The target is a lysine-specific metallo-endopeptidase domain-containing protein from Xanthomonas.

Target sequence: MTRALNQQEFQVADQALTNAMALCNQVLGLSDQALAGLVGKHFDSRGTAAHLDGYRRDYRQIVAALQRLDRKVAFEFDEHEAKNTIAYVWPNNPQRIYLCAAYFTLDAVEQAGTLVHEASHWTAVRGTDDHAYGERQVRALSYTLKRNTADAYELLVEDLARTGG

Starting minibinder: QPFVATPETEERLLRLIRAHIRAARENGEEPSLAEAGEEALAGYVSDNEEALEMLNRALKEVKREIYGPPDTYPYKHLRRRQ

The two are predicted to dock like this:
């Protein structure tokens, strides 16, 4: 059903993992004002000190989980998934990320953001669900549901990568 | 009204989420956990981590009732509509 990545796929995924961890660390290095701007935009957060502590905790957990992956075996390819599936994880298996054909059609920013999205799903990390996909649908959620939505975490780091924040 | 993270509040959230799911099914509609969560939160103001944890726990419990334990289904990233 799934297989190991070939060499070209591995090079893409390995670089994306490096980039994903760098983006999470970049979030963690933001000033309070810069972080408040991003979480206000992507989560509709009021940017209180308690909110910022929560987001920093979330991104620390995500980057720590990505750092714990064994890069040589963490990724598998699933060639039999539906065409619109980019990637998936099992929430109780924080050692494996499954990549589908659509993942390899994404640009480098989205490839990194997808790994942030998937890591947030792990029960040991944030345990997010998929309440919405994309900026429009995520914006429509309440604050509380956004904080449990993997794609909100991804959109934030992709925005940071593309615009600087 | 402020959200107070008590066992009574959690039972109320579970009851409201389950009622939303039942109503959607009785109307021949596909239930939505996101809509159920939004409806259950209606009228509350909350910005604390305990409220977030309680709602997420309630939604996960109802999701388990509908689709089974989380290790029986993967969490998928779908291609976004641009």
């Amino acid at each position: 059903m799934t297989r190991a990545l070939n060499q070209q796929e591995f090079q893409v995924a390995d670089q994306a993992l490096t980039n994903a961890m760098a983006l999470c660390n970049q979030v963690l290095g933001l000033s309070d004002q810069a972080l408040a701007g991003l979480v206000g935009k992507h989560f509709d957060s009021r940017g209180t000190a308690a909110h910022l502590d929560g987001y920093r905790r979330d991104y620390r957990q995500i980057v720590a989980a990505l750092q714990r992956l064994d890069r040589k075996v963490a990724f598998e390819f699933d060639e039999h998934e539906a065409k619109n599936t980019i990637a998936y994880v099992w929430p109780n298996n924080p050692q494996r990320i499954y990549l589908c054909a659509a993942y390899f059609t994404l640009d480098a920013v989205e490839q990194a953001g997808t790994l942030v999205h998937e890591a947030s799903h792990w029960t040991a990390v944030r345990g997010t669900d998929d309440h919405a996909y994309g900026e429009r649908q995520v914006r429509a959620l309440s604050y509380t549901l956004k904080r449990n939505t993997a794609d909100a975490y991804e959109l934030l780091v992709e925005d940071l990568a593309r615009t600087g924040g | 009204q402020p959200f107070v993270a008590t066992p009574e509040t959690e039972e109320r959230l579970l009851r409201l989420i389950r009622a939303h799911i039942r109503a959607a099914r009785e109307n021949g509609e596909e239930p939505s956990l996101a809509e159920a969560g939004e409806e259950a939160l209606a009228g509350y103001v909350s910005d604390n981590e305990e409220a977030l944890e309680m709602l997420n726990r309630a939604l996960k419990e109802v999701k388990r009732e509908i689709y089974g334990p989380p290790d029986t289904y993967p969490y998928k990233h779908l291609r976004r509509r641009q």

Every structure and every effect on binding described here is predicted by computation, and none has been measured.

Round 1 tries E49V. The binder's E49 sits in the loop leading into its third helix and forms a salt bridge with the target's R147. The mutant ranks lower than the starting design, which remains the baseline. The calculation finds no reliable pose for it. Valine cannot form a salt bridge, and this design may depend on that pairing to hold the loop in place.

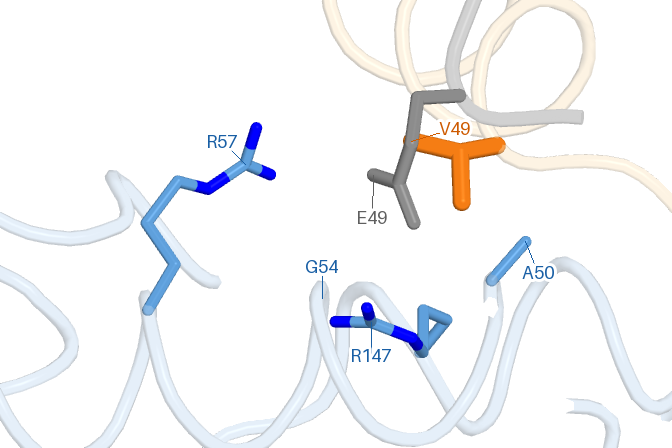
E49V near the target's A50, R57 and R147, with the old side chain in gray, the new one in orange and target residues in blue. In every panel, a dashed line is a polar contact in that particular model; some don't hold up in repeat predictions, and the text doesn't count them.

Round 2 makes A34Y in the binder's second helix, where the alanine rests against the target's H131. The calculation disfavors it and cannot place the binder with confidence. A plausible reason is that a spot suited to a methyl group has no room for a tyrosine ring.

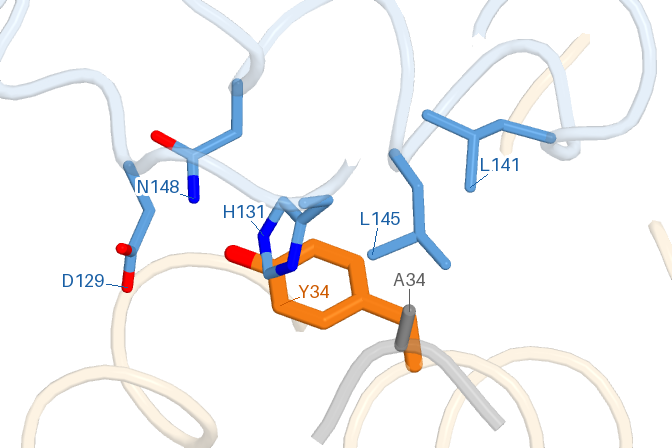
A34Y, laid onto the earlier design's pose, near the target's D129, H131 and L141.

Round 3 moves to the short strand near the binder's C-terminus with L78K. The leucine lies against the target's T85 and Y133. This variant scores below the baseline, again without a dependable pose. Lysine probably serves poorly because it brings a flexible, charged side chain to a place where nonpolar packing was useful.

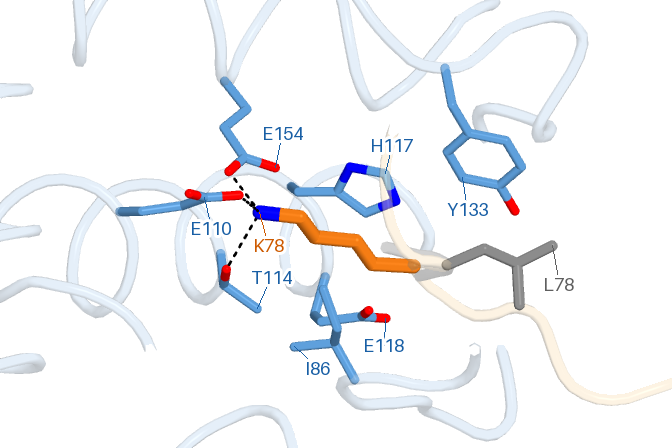
L78K, with the target's I86, E118 and Y133 among the residues shown.

Round 4 tests R79Y, just past that strand. The arginine makes a backbone-to-backbone hydrogen bond with the target's N84, touches N84 and I86, and hydrogen-bonds to T105. The ranking hardly moves, so the baseline stays. Tyrosine keeps the backbone bond and the packing but gives up the bond to T105, which suggests that the main chain matters more here than the side chain.

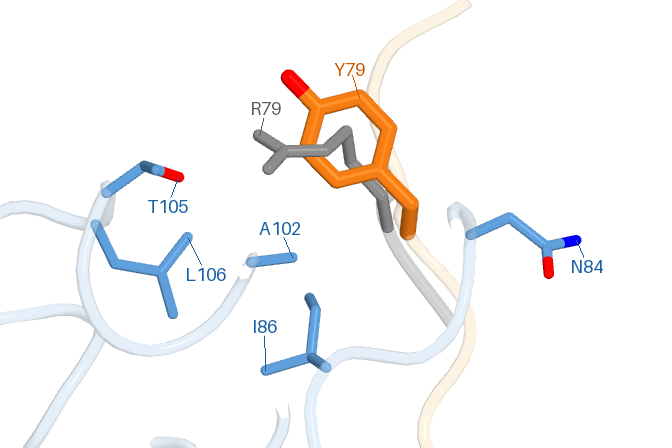
R79Y beside the target's N84, I86 and T105.

In round 5 the mutation is E38D, in the second helix. The binder's glutamate hydrogen-bonds to both the side chain and backbone of the target's S142, and lies against L141, S142 and L145. The variant scores level with the baseline and is not kept. The shorter aspartate retains only a hydrogen bond to S142. An acidic group that reaches this serine may be enough.

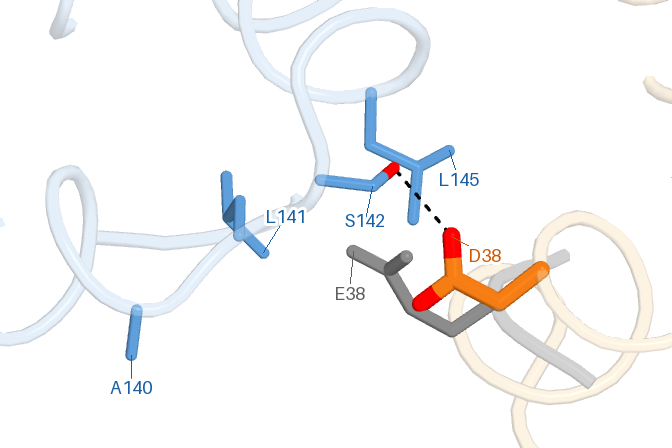
E38D facing the target's L141, S142 and L145.

Round 6 combines S46T/L78Y. The binder's S46, in the loop between the second and third helices, has no consistent contact with the target, while L78 touches the target's T85 and Y133. The pair ranks higher and becomes the baseline. The backbone of T46 now hydrogen-bonds to the target's T144, and Y78 adds N84 to the leucine's contacts, although the neighboring binder residues K76, H77 and R79 each give up some contact. A steadier loop or the broader ring could explain the gain, and this round cannot separate them.

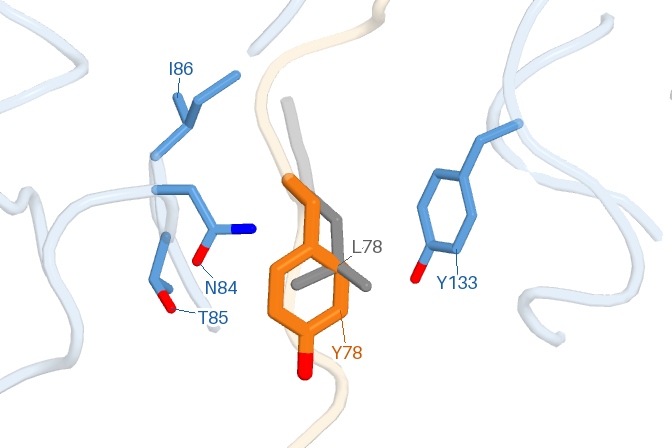
L78Y against the target's N84, T85 and Y133.

Round 7 introduces L52P near the start of the binder's third helix, where leucine sits against the target's T144 and R147. The calculation favors it by a wide margin, and it is carried forward. Proline keeps those contacts, adds the target's Y143, and accepts a hydrogen bond from N148 through its backbone. Nearby, the binder's E49 gains contact with the target's H51 and a hydrogen bond to Y143. Proline often fits well in the first turn of a helix, and its compact, rigid ring may let this one settle closer to the target.

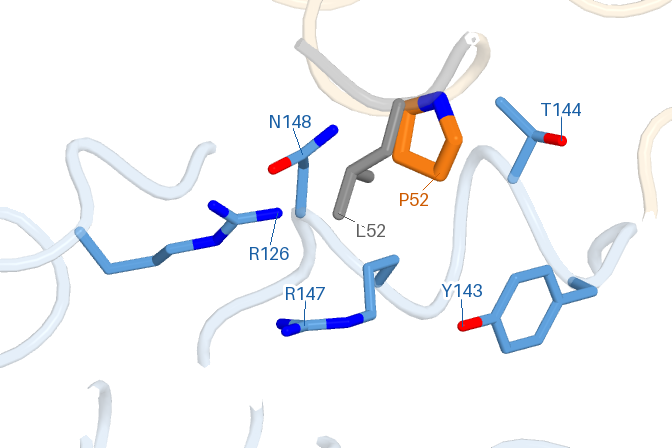
L52P among the target's Y143, T144, R147 and N148.

Round 8 pairs P52D/Y75S. The binder's P52 has the contacts just described. Y75, in the strand, pairs its backbone with the target's V89 and lays its ring against P91, H121 and D129. The result ranks far lower. D52 still touches the target's Y143, T144 and R147 and hydrogen-bonds to T144, but the bond to N148 is gone. S75 keeps the backbone pairing and touches only H121. Losing the proline's rigidity, the tyrosine's surface, or both could account for the drop.

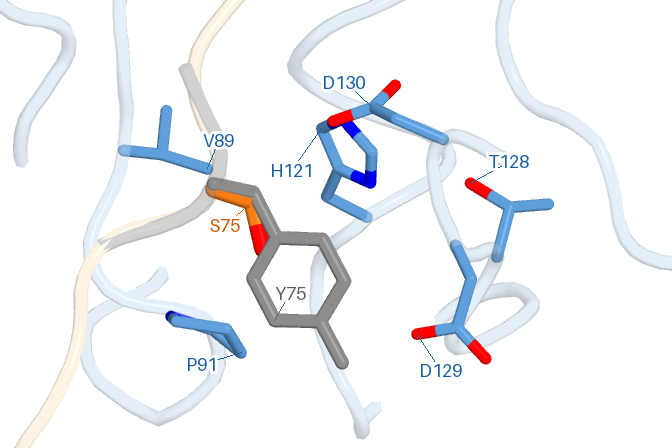
Y75S with the target's V89, P91, H121 and D129.

Round 9 tries E49K/Y75E. At this stage the binder's E49 touches the target's H51, hydrogen-bonds to Y143 and forms a salt bridge with R147, while Y75 still lies on P91, H121 and D129. This pair scores well below the baseline. K49 trades the polar interactions for packing on the target's A50 and H51. E75 keeps its backbone bond to V89 but brings a negative charge close to the target's D129 and D130. That repulsion is a likely cost, though the lysine may contribute too.

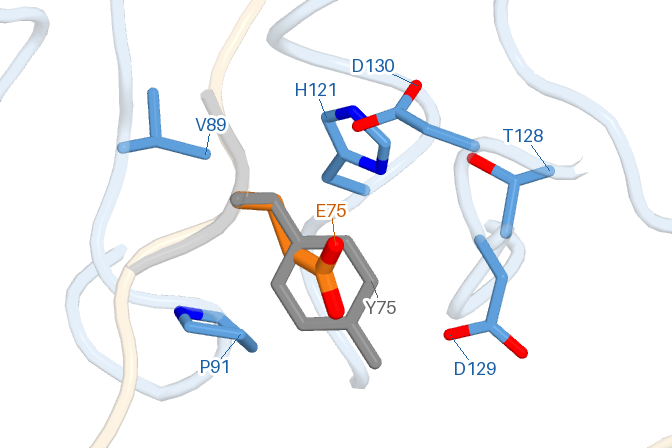
Y75E near the target's P91, H121, D129 and D130.

Round 10 returns to E49V, now in a binder carrying S46T/L52P/L78Y. The glutamate being replaced contacts the target's H51, Y143 and R147. This time the mutation ranks higher, and it joins the baseline. V49 nestles against the target's A50 and H51. The backbone bond from the binder's T46 to the target's T144, which had lapsed, reappears, and the binder's N56 bonds to the backbone of the target's G127. Perhaps the proline now steadies this region enough that the salt bridge is dispensable and a small nonpolar group fits better. Set beside round 1, this shows how much a mutation's predicted effect depends on the surrounding sequence.

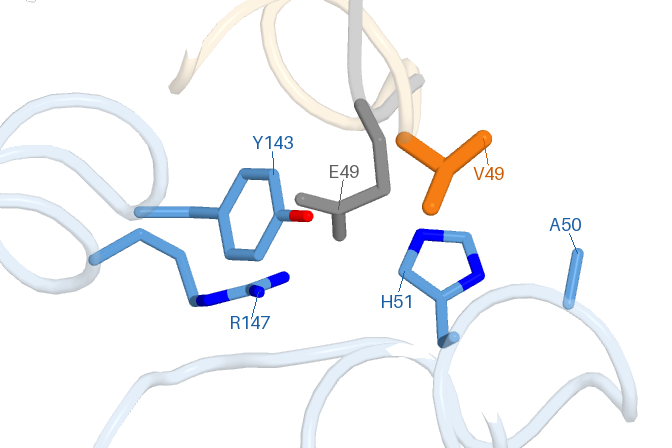
E49V with the target's A50, H51, Y143 and R147.

Round 11 makes L59K/Y75H. The binder's L59, in the third helix, only grazes the target's H131 and L145, and Y75 covers P91, H121 and D129. The calculation strongly disfavors the pair and gives no trustworthy pose. Histidine may be too small and polar to stand in for tyrosine, or lysine may disturb the packing around the helix. Each replacement of Y75 so far has accompanied a steep fall, but always with a second mutation present.

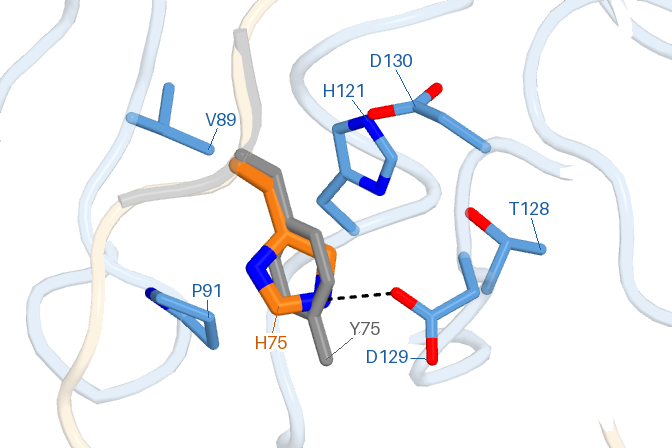
Y75H near the target's V89, P91, H121 and D129.

Round 12 tests E38D/P52A. The binder's E38 bonds to the target's S142 and touches L145, while P52 lies against Y143, T144 and R147 and bonds to N148. The variant scores below the baseline. D38 keeps a hydrogen bond to S142 and contact with L145. A52 preserves the proline's packing partners but loses the N148 bond, and the binder's T46 and L55 both lose hold of the target's T144. Since E38D alone made little difference in round 5, the alanine is the likelier cause, although that test used an earlier baseline.

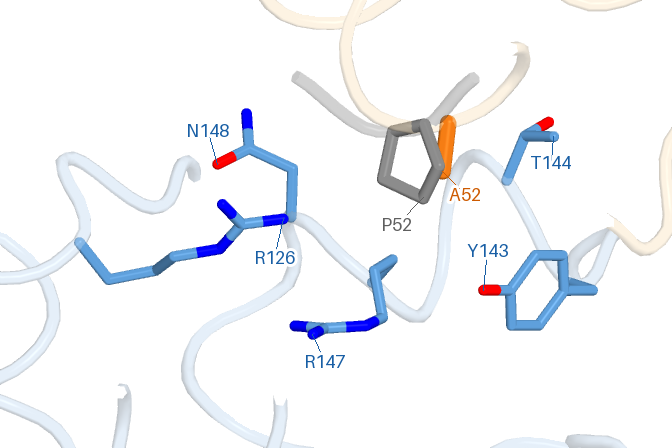
P52A beside the target's Y143, T144, R147 and N148.

Round 13 applies Y78L, restoring the original residue where the binder's tyrosine touches the target's N84, T85 and Y133. The ranking is essentially unchanged, and tyrosine stays. Leucine still covers T85 and Y133, and the binder's R79 picks up the contact with N84. Either bulky, uncharged residue seems adequate, which hints that S46T mattered more in round 6.

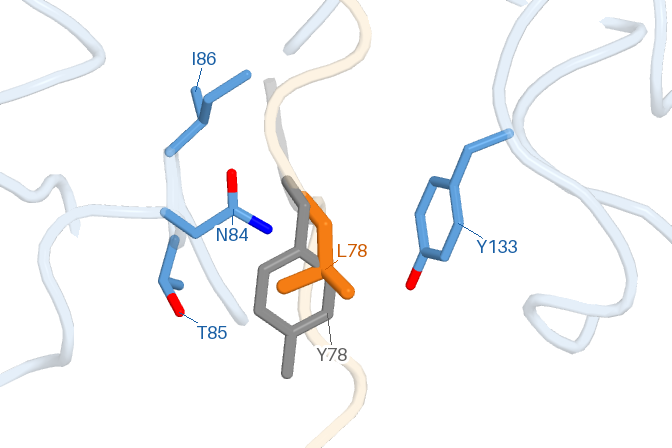
Y78L against the target's N84, T85 and Y133.

Round 14 makes E38L, replacing the binder glutamate that hydrogen-bonds to the target's S142 and rests on L145. It falls far below the baseline, and no convincing pose emerges. Leucine might look like a good partner for the target's L145, but it cannot bond to the serine. Given that aspartate was tolerated, the polar interaction appears to be what this position chiefly supplies.

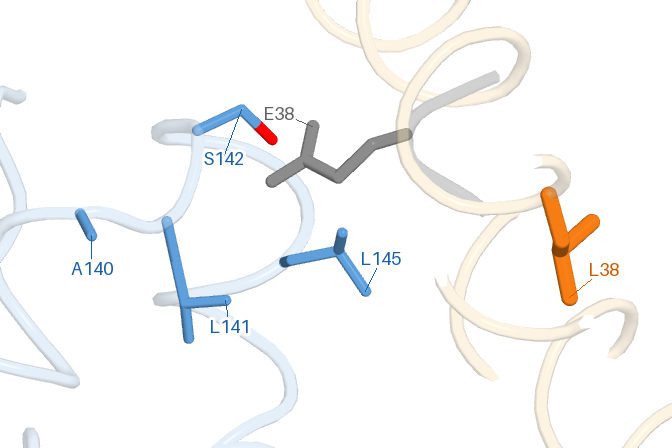
E38L, laid onto the earlier design's pose, near the target's L141, S142 and L145.

Round 15 tries R79Q. The binder's arginine pairs its backbone with the target's N84, touches I86 and hydrogen-bonds to T105. The two designs rank about equally, so arginine is retained. Glutamine reproduces all of these interactions. As with tyrosine in round 4, the positive charge seems unnecessary.

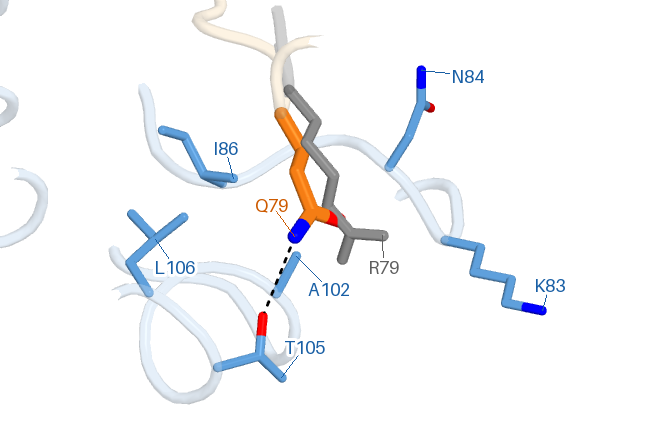
R79Q beside the target's N84, I86 and T105.

In round 16, E53R reverses a charge on the binder's third helix, where the glutamate only brushes the target's R57 and R126. The calculation shows no real preference, and the baseline stands. R53 forms a salt bridge with the target's D58 and touches R126, but also sits near the positive charges of R57 and R126. Attraction and repulsion may roughly cancel.

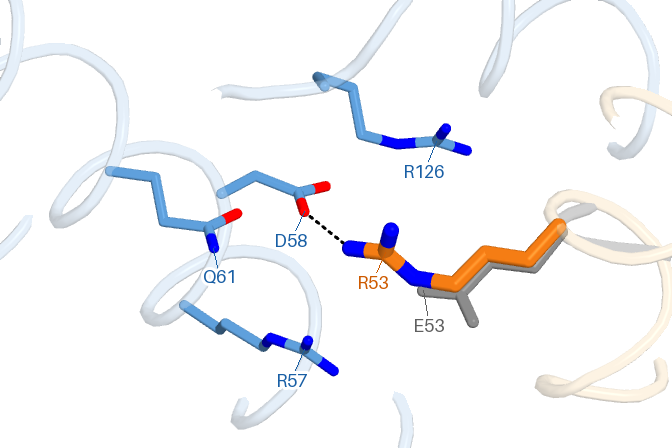
E53R among the target's R57, D58 and R126.

Round 17 combines N56Q/K76E. In the third helix, the binder's N56 bonds to the backbone of the target's G127 and touches N148. In the strand, K76 forms a salt bridge with the target's E81, lies against Y88 and bonds through its backbone to Y133. The pair is disfavored. Q56 keeps the asparagine's contacts and adds hydrogen bonds to the target's R126, whereas E76 loses all of the lysine's and merely skims D130. The charge reversal near an acidic surface is the likelier culprit, though neither mutation is tested alone.

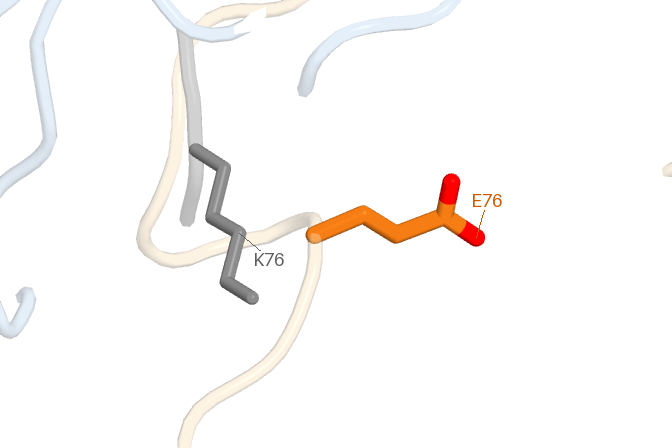
K76E, with the old binder laid onto the new pose and no target residue close enough to be drawn.

Round 18 pairs E38M/P52Y. The binder's E38 is hydrogen-bonded to the target's S142, and P52 is seated against Y143, T144 and R147 with its backbone bonded to N148. The variant ranks much lower and has no credible pose. Methionine, like leucine, lacks the carboxylate that engages S142, and tyrosine may be too large for the proline's place. Either could be responsible.

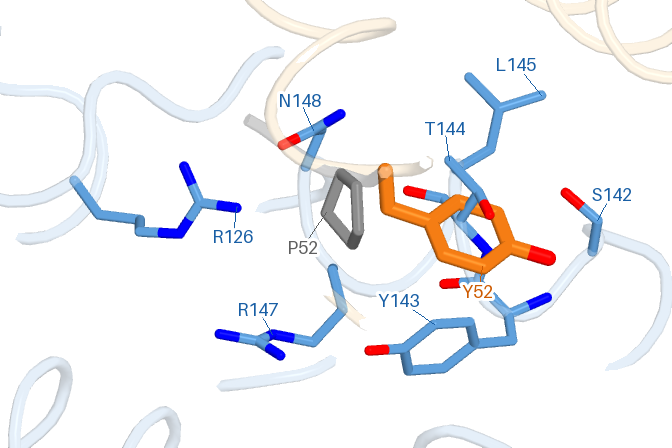
P52Y, laid onto the earlier design's pose, near the target's Y143, T144, R147 and N148.

The best design is the baseline from round 10, carrying S46T/E49V/L52P/L78Y. It ranks far above the starting design, and its interface is predicted with confidence.

Final sequence: QPFVATPETEERLLRLIRAHIRAARENGEEPSLAEAGEEALAGYVTDNVEAPEMLNRALKEVKREIYGPPDTYPYKHYRRRQ

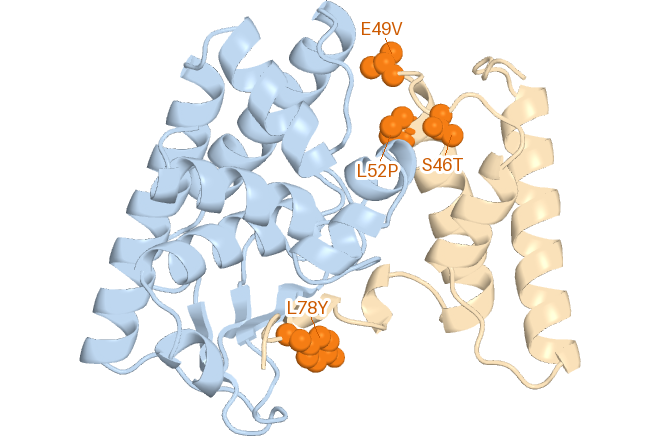
The whole final complex, with the target in pale blue, the binder in pale orange and the side chains that differ from the start as orange spheres.

The predictions favor a binder that holds this target in two regions. In one, the binder's helices and their connecting loop cover the target's surface from S142 to N148. Proline at binder position 52 gives the largest gain from a lone mutation. Position 38 wants an acidic side chain that can hydrogen-bond to the target's S142, and alanine is preferred to tyrosine at 34. Threonine at 46 is probably helpful, while valine at 49 is favored only with the other retained mutations in place.

In the other region, the binder's strand pairs its backbone with the target's N84 to V89. The calculations point to tyrosine at binder position 75 and lysine at 76, though both were changed only in pairs, and to leucine or tyrosine at 78. The binder's H77 and R80 engage the target's E154 and its neighbors but were never varied. Positions 53 and 79 tolerate the substitutions tried. The predictions argue against a nonpolar residue at 38, a large ring at 34, lysine at 78 and, more tentatively, replacing P52 or putting a negative charge at 75 or 76, near the target's E81, D129 and D130.